Scientist: The target is a VapC family toxin of a type II toxin-antitoxin system, from an Actinomycetes bacterium.

Target sequence: MRLLLDTHVAIWFFEDPGLLTNEAREVVEDSANVSYLSAASVWEWALKQALGRISTPTELDAGAVRAGFEELPVTWAHGRAAAALPALHGDPFDRILVAQATLEDLVLLTRDRRVAQYPIATMLA

Starting nanobody, numbered sequentially: QVQLQESGGGLVQAGGSLRLSCAVSGIIFSKAIMYWYRQAPGKQRELVAIIWTGGMKNYADSAKGRFTISRDNTKNTVYLQMDNLKPEDTAVYYCNALNSKGAYWGQGTQVTVSS

Backbone model:
């Protein structure tokens, strides 16, 4: 499987995998699968740290390197697709992740019920 | 070579219906987000409808309730059913496909709605 972890799922996996569902943890830990971390998630997390909104020292990109995740850059196609999403309650970061999962054929691991309502491949994490 | 070929345009009386088709080759159709745009003379191209790979649909306000986008992945074809047509719907209608490599455009089909 080719997996895209949303921002919080990635943090939970790096800091406390027990917060994930057993299914989500097992697929991320399975060496037959490839896990991706989006540049959009790195931006989101770094922004929240800079604004003082989160207290954890975790650097998402460093965690991804240690876990063997692949970097997923944001392309122009990802930006266009994100703008094309129906108006739901998602924020711009979530919209980019949905677009990337769609265009790059990834299973999006998320706990956000609104994101899971999109008819894309998702897994409850 | 990627090819998008629109068809189904023509002249129709106000209140009538047309169904546009766009046949796609040269890309994996099931993995493309499909769009319909239109451009009236002297106006900017505007979005009409979107259909996602999984079938989720989005419409411009001008199209809601009158137009229906659909896709058939076995025929590599996207459709636009246009009902209750009005003279202001007169435009060249363009098919557009978006995948991870970029956007691809058809040459367009003329729709003319007479009053």
């Amino acid at each position: 499987m080719r997996l895209l972890l949303d921002t919080h799922v990635a943090i939970w996996f790096f800091e406390d995998p027990g917060l994930l569902t057993n299914e989500a943890r097992e697929v991320v830990e399975d060496s037959a699968n490839v896990s991706y971390l989006s540049a959009a998630s790195v931006w989101e997390w770094a922004l929240k740290q800079a604004l003082g909104r989160i207290s954890t020292p975790t650097e998402l990109d460093a965690g991804a390197v240690r876990a063997g995740f692949e970097e997923l850059p944001v392309t122009w196609a990802h930006g266009r697709a994100a703008a094309a999403l129906p108006a739901l309650h998602g924020d711009p970061f979530d919209r980019i992740l949905v677009a990337q999962a769609t265009l790059e054929d990834l299973v999006l691991l998320t706990r956000d019920r609104r994101v899971a309502q999109y008819p894309i491949a998702t897994m409850l994490a | 070579q990627v090819q998008l070929q629109e068809s189904g345009g023509g002249l129709v009386q106000a209140g009538g219906s047309l169904r546009l088709s766009c046949a796609v080759s040269g890309i994996i159709f099931s993995k493309a987000i499909m769009y319909w745009y239109r451009q009236a003379p002297g106006k900017q191209r505007e979005l009409v409808a979107i259909i996602w790979t999984g079938g989720m649909k989005n419409y411009a306000d001008s199209a809601k309730g009158r137009f229906t986008i659909s896709r058939d992945n076995t025929k590599n074809t996207v459709y636009l059913q246009m009902d209750n047509l009005k003279p202001e719907d007169t435009a060249v209608y363009y098919c557009n496909a978006l995948n991870s490599k970029g956007a691809y455009w058809g040459q367009g089909t003329q729709v003319t709605v007479s009053s």

Colleague: Every structure and binding outcome here is a computed prediction, unconfirmed by measurement.

Scientist: The first mutant changes the nanobody's tryptophan 52 to phenylalanine, glycine 54 to leucine and alanine 103 to serine. Trp52 touches target Ala81, Ala84, Leu85 and Thr102 and hydrogen-bonds to Ala84's backbone. Gly54 grazes target Pro119, and Ala103 grazes target Arg80. Does this raise, lower or preserve binding?

Colleague: It is predicted to preserve it, so the starting design remains our baseline. Leu54 meets target Pro119 and Ile120, and Ser103 hydrogen-bonds to target Arg80. But Phe52 keeps only target Ala84 and Leu85, and the nanobody's Lys31 loses its salt bridge to target Asp105. Gains and losses may cancel.

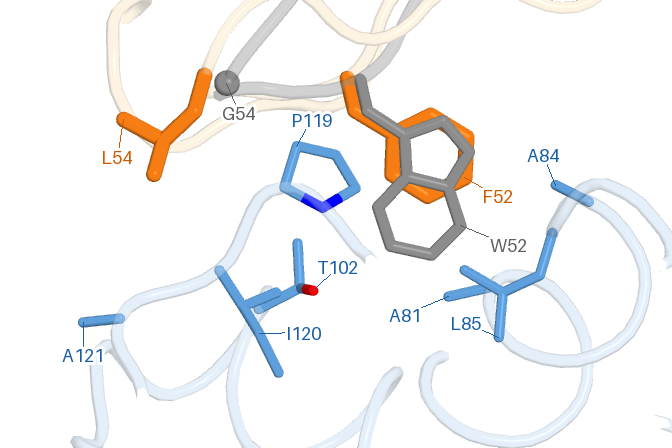
Tryptophan 52 to phenylalanine and glycine 54 to leucine near target Ala84, Leu85 and Pro119, with old side chains gray, new ones orange and target residues blue. Dashes in these pictures mark polar contacts in a single prediction; some don't hold up in repeat predictions, and the text doesn't count them.

Scientist: Take tryptophan 52 to phenylalanine again, with glycine 54 to lysine and methionine 56 to leucine. Met56 rests against target Pro86, Tyr118 and Pro119. Is that tolerated without loss of affinity?

Colleague: Yes, and predicted affinity even improves, making this the baseline. Phe52 touches target Ala84 and Leu85, Lys54 reaches target Pro119, and Leu56 keeps methionine's partners. Leucine is less flexible than methionine and may suit those rings, but no single change can take the credit.

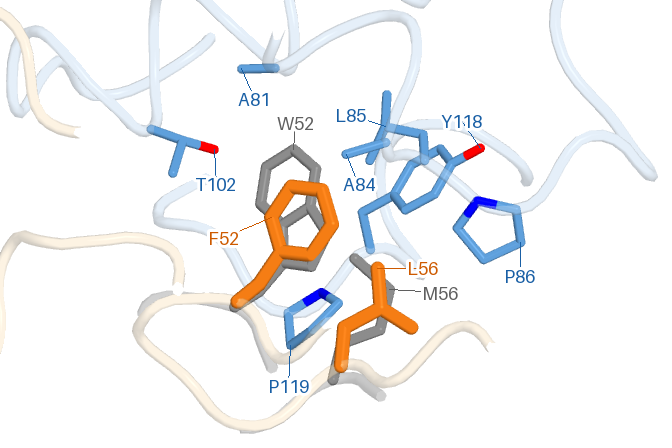
Tryptophan 52 to phenylalanine and methionine 56 to leucine, with target Ala84, Leu85, Pro86, Tyr118 and Pro119.

Scientist: In this baseline, Lys31 in CDR1 only brushes target Asp105. What's the effect of lysine 31 to leucine?

Colleague: Neutral, by prediction, so the baseline stays. Leu31 lies against target Asp105. Leucine cannot pair with a charge, but the lysine apparently contributes little here anyway.

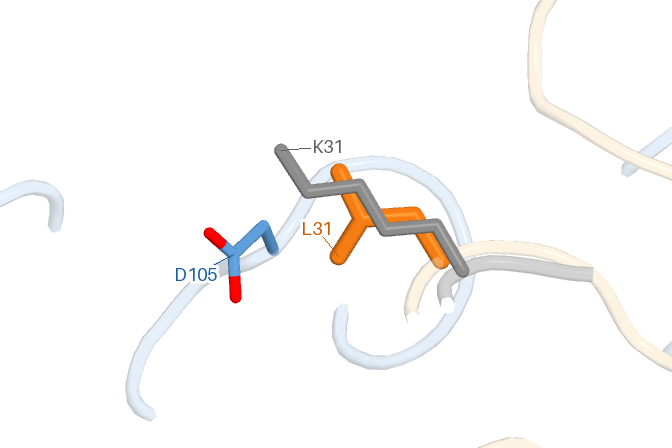
Lysine 31 to leucine beside target Asp105.

Scientist: Lys57 in CDR2 has marginal contact with target Pro86. What does lysine 57 to arginine do to the interaction?

Colleague: Nothing notable. The modelled interaction holds, and we keep the baseline. Arg57 is just as peripheral, so exchanging one positive side chain for another probably matters little.

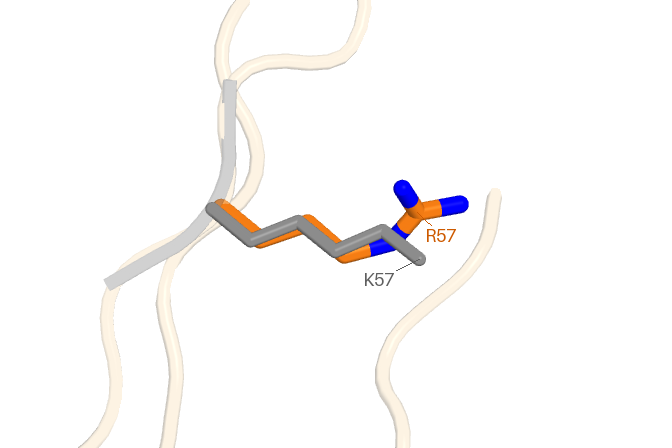
Lysine 57 to arginine, with no target residue near enough to draw.

Scientist: Thr53, also in CDR2, skims target Thr102. Compared with the baseline, does threonine 53 to proline improve binding?

Colleague: Yes, predicted binding improves, and this becomes the baseline. Pro53 settles against target Thr102, and neighbouring Phe52 now reaches it too. Proline's ring restricts the backbone and may hold the loop in a shape that fits.

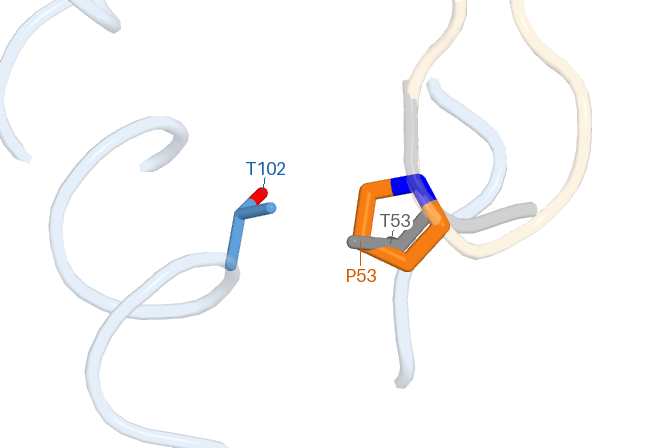
Threonine 53 to proline beside target Thr102.

Scientist: Next are phenylalanine 52 to lysine, leucine 56 to glycine and asparagine 58 to serine. Phe52 covers target Ala84, Leu85 and Thr102, and Leu56 covers target Pro86, Tyr118 and Pro119. Asn58 touches target Pro86 and hydrogen-bonds to Ala84's backbone. Does binding get worse or better?

Colleague: Much worse, the prediction says, so the baseline stands. No reliable binding arrangement emerges. Plausibly, lysine brings charge onto a largely nonpolar patch, glycine leaves a gap and serine is too short for the hydrogen bond, but their effects can't be separated.

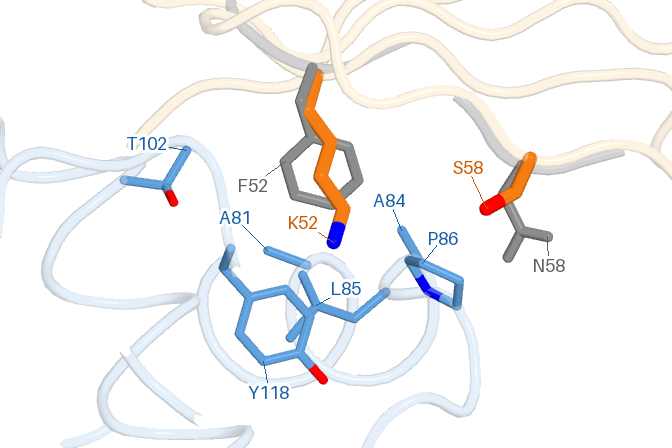
Phenylalanine 52 to lysine and asparagine 58 to serine, overlaid on the earlier design's pose near target Ala84, Leu85 and Pro86.

Scientist: Consider tyrosine 35 to threonine with phenylalanine 52 to tyrosine. Both original rings touch target Ala84. Is binding raised, lowered or preserved?

Colleague: It is sharply lowered in the model, and neither change is kept. Tyr52 touches target Leu85 and hydrogen-bonds to the backbone of target Ala81 and Leu85. However, Thr35 makes no consistent contact, neither position covers target Ala84, and the nanobody's Leu98 loses target Arg80. The new hydrogen bonds seem unable to repay the lost packing.

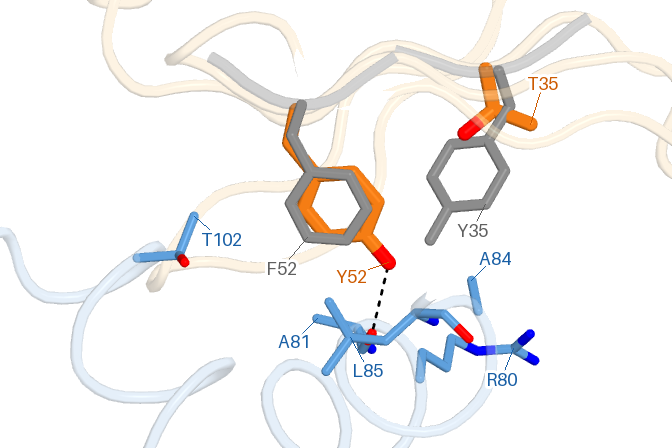
Phenylalanine 52 to tyrosine and tyrosine 35 to threonine, with target Ala81, Ala84 and Leu85.

Scientist: Now isoleucine 33 to tryptophan, phenylalanine 52 to leucine and lysine 54 to leucine. Ile33 contacts target Ala81, Thr102 and Leu103, Phe52 sits beside target Ala84, and Lys54 touches target Pro119. Are these tolerated?

Colleague: No, predicted affinity falls steeply, and the baseline stays. The model cannot place this mutant with confidence. Tryptophan may crowd the space isoleucine fills, while Leu52 lacks a ring's broad face. Leu54 is a weaker suspect, since the first mutant carries it without a net loss.

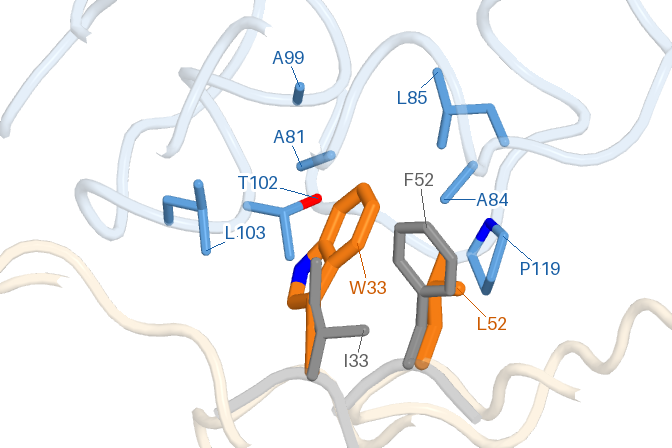
Isoleucine 33 to tryptophan and phenylalanine 52 to leucine, with target Ala81, Ala84, Thr102 and Leu103.

Scientist: What's the effect of lysine 54 to leucine with leucine 98 to tryptophan? Lys54 meets target Pro119, while Leu98 in CDR3 lies along target Ala77, Arg80 and Ala81.

Colleague: Strongly negative, as computed, so both are dropped. There is no trustworthy complex to inspect. Those target alanines let a partner come close to their helix, and tryptophan may be too bulky there, though losing the lysine could also contribute.

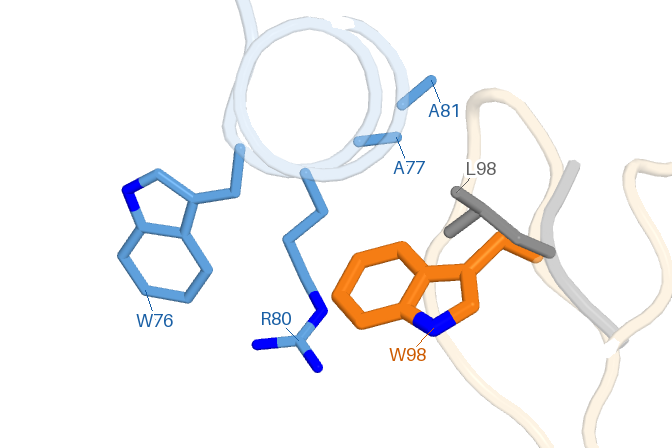
Leucine 98 to tryptophan near target Ala77, Arg80 and Ala81.

Scientist: Ile50 and Phe52 both contact target Ala84. What do isoleucine 50 to arginine and phenylalanine 52 to threonine do to the interaction?

Colleague: They are predicted to loosen it greatly, leaving the baseline in place. The docking becomes uncertain. Alanine offers arginine's charge no partner, and threonine probably covers too little of the surface.

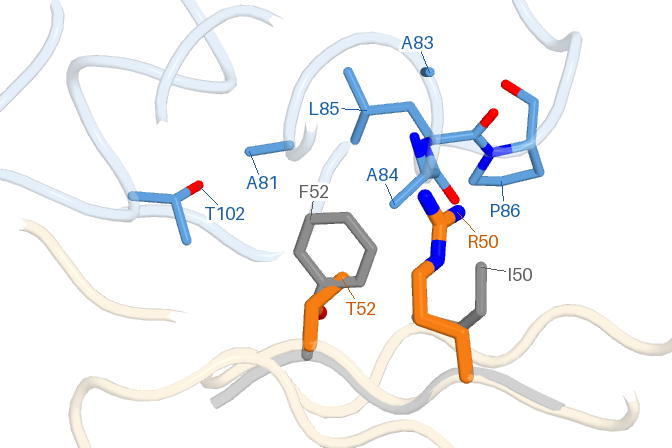
Phenylalanine 52 to threonine and isoleucine 50 to arginine, overlaid on the earlier design's pose near target Ala84 and Leu85.

Scientist: Try isoleucine 50 to tyrosine and leucine 98 to phenylalanine, replacing the contacts with target Ala84 and with target Ala77, Arg80 and Ala81, respectively. Does binding improve on the baseline?

Colleague: No, predicted binding declines markedly, and we keep neither. No convincing fit is found. Both replacements can make nonpolar contacts, so size and shape are the likelier problem: either ring might push the helix away.

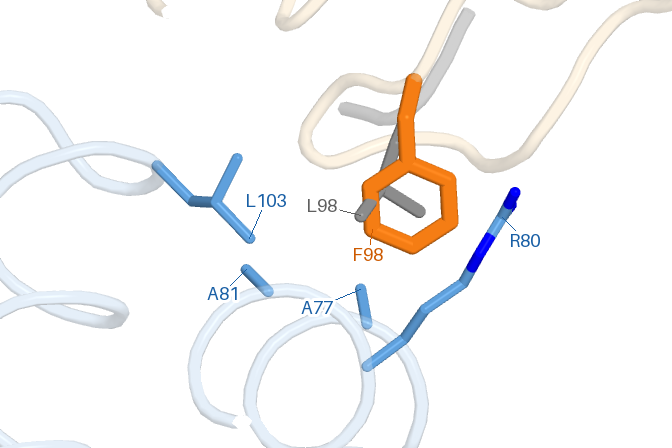
Leucine 98 to phenylalanine near target Ala77, Arg80, Ala81 and Leu103.

Scientist: Is binding worse or better with phenylalanine 52 to isoleucine and asparagine 58 to isoleucine? Phe52 touches target Ala84, Leu85 and Thr102, and Asn58 bonds to target Ala84's backbone.

Colleague: Most likely far worse, so the baseline holds. The predicted placement is unreliable. Isoleucine's side chain cannot make asparagine's hydrogen bond, and its branched shape may substitute poorly for a flat ring.

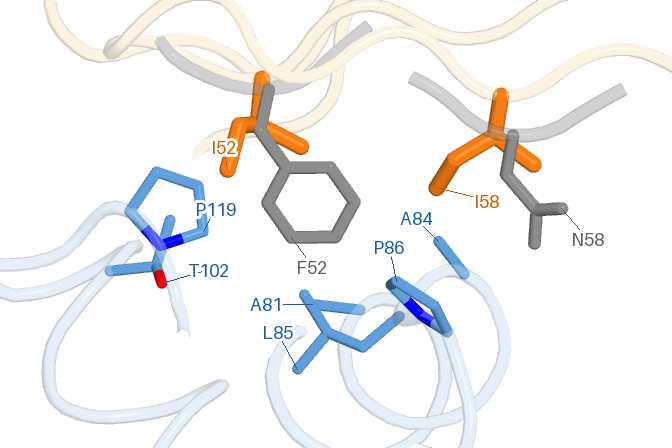
Asparagine 58 and phenylalanine 52 each to isoleucine, with target Ala84, Leu85, Pro86 and Thr102.

Scientist: Another mutant has leucine 56 to aspartate and asparagine 99 to tyrosine. Leu56 lies among target Pro86, Tyr118 and Pro119, while Asn99 just grazes target Ala77 and Leu103. Does that raise, lower or preserve binding?

Colleague: It lowers predicted binding greatly and isn't carried forward. The model settles on no dependable complex. Aspartate would be costly to strip of water among those rings, although tyrosine's bulk may also interfere.

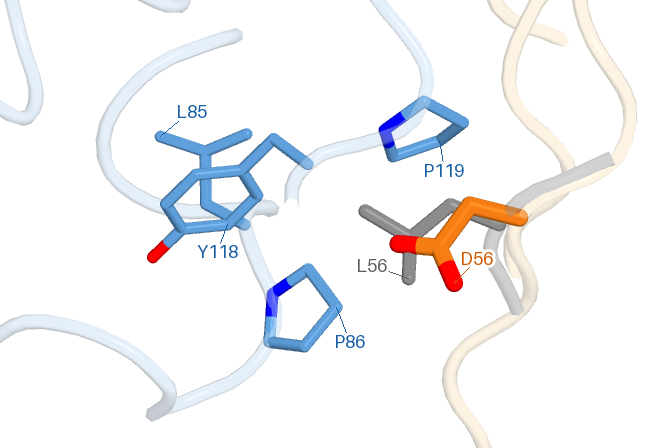
Leucine 56 to aspartate among target Pro86, Tyr118 and Pro119.

Scientist: Are isoleucine 50 to tyrosine, phenylalanine 52 to methionine and alanine 103 to tyrosine tolerated together? Ile50 and Phe52 share target Ala84, and Ala103 lightly touches target Arg80.

Colleague: No, much of the predicted affinity is lost, and the baseline remains. Again the binding geometry is unresolved. Both mutants with Tyr50 fare badly, which would fit crowding, but that change is never tested alone.

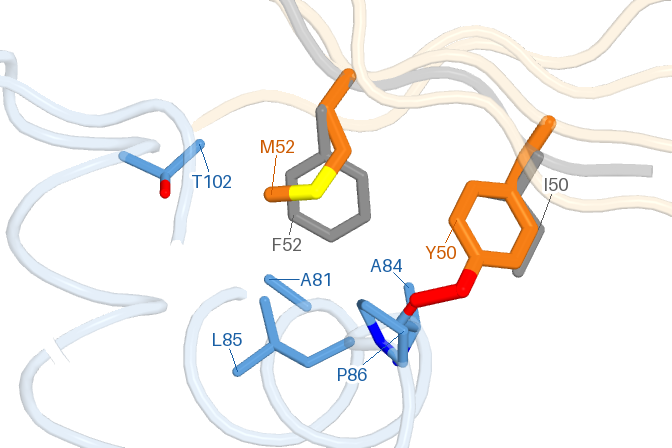
Phenylalanine 52 to methionine and isoleucine 50 to tyrosine, with target Ala81, Ala84 and Leu85.

Scientist: Lys54 leans on target Pro119. What's the effect of lysine 54 to glutamate alone?

Colleague: Strongly negative in the prediction, so lysine stays. Glu54 still touches target Pro119, so the contacts don't explain it. Charge might, since the site includes the target's acidic Glu104 and Asp105. That would also fit uncharged glycine and leucine being acceptable in earlier designs.

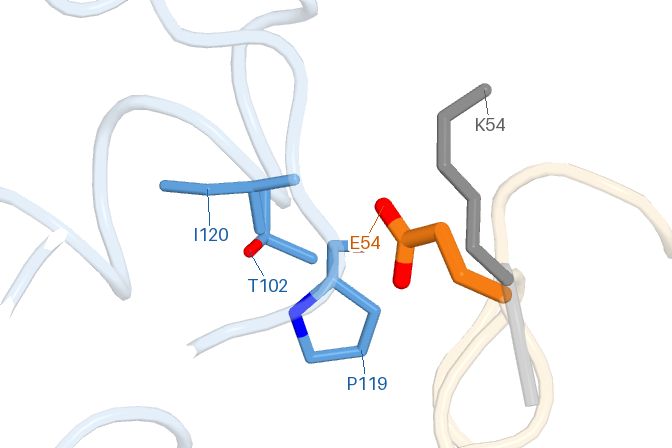
Lysine 54 to glutamate near target Thr102, Pro119 and Ile120.

Scientist: Combine lysine 31 to leucine with alanine 103 to serine. In the current baseline, Lys31 touches target Asp105 and forms a salt bridge with it, while Ala103 skims target Arg80. What happens to the interaction?

Colleague: It is predicted to tighten, making this the baseline. Leu31 stays against target Asp105 without the salt bridge, and Ser103 has no persistent target contact. The nanobody's Asn58 gains a hydrogen bond to target Leu85's backbone, suggesting a subtle repositioning. Leu31 alone is neutral on an earlier baseline, so the gain can't be assigned to either change.

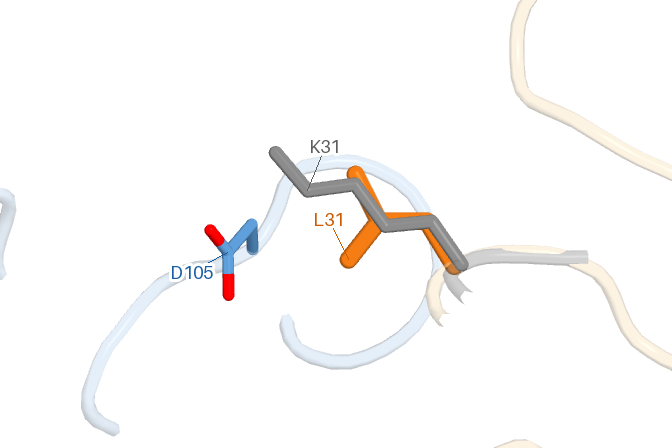
Lysine 31 to leucine next to target Asp105.

Scientist: Which design is best overall?

Colleague: That last one, which carries Leu31, Phe52, Pro53, Lys54, Leu56 and Ser103. Its predicted binding is far better than the start's, though the modelled interface is only moderately certain.

Final sequence: QVQLQESGGGLVQAGGSLRLSCAVSGIIFSLAIMYWYRQAPGKQRELVAIIFPKGLKNYADSAKGRFTISRDNTKNTVYLQMDNLKPEDTAVYYCNALNSKGSYWGQGTQVTVSS

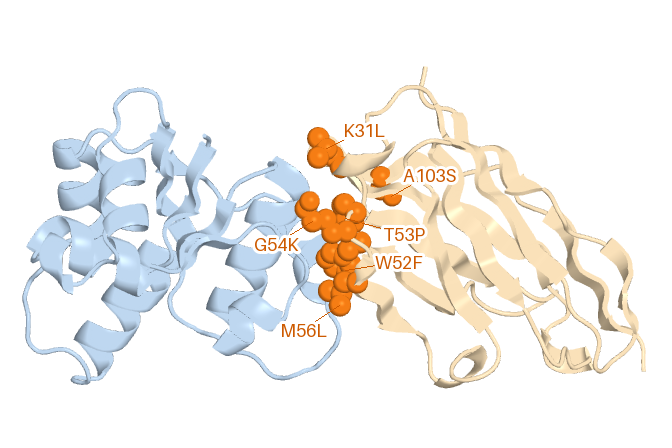
The final complex, with the target pale blue, the nanobody pale orange and side chains that differ from the start as orange spheres.

Scientist: So what does this target want from a binder?

Colleague: The predictions favor closely fitted, mostly nonpolar side chains. The nanobody's Tyr35, Ile50 and Phe52 surround target Ala84, while Ile33 and Leu98 flank target Ala81. Position 52 appears to suit phenylalanine or tryptophan, and Pro53 against target Thr102 is the one gain isolated to a single change. Leu56 covers target Pro86, Tyr118 and Pro119, with Lys54 alongside, and Asn58 supplies hydrogen bonds to the target's backbone. Positions 31 and 57 look more forgiving, and the salt bridge to target Asp105 seems dispensable.

The clearest thing to avoid is glutamate at nanobody position 54. The predictions also disfavor bulky rings at 33, 50 and 98, charges at 50, 52 and 56, losing the ring at 35 or 52, and replacing Asn58, although those warnings all come from combined changes.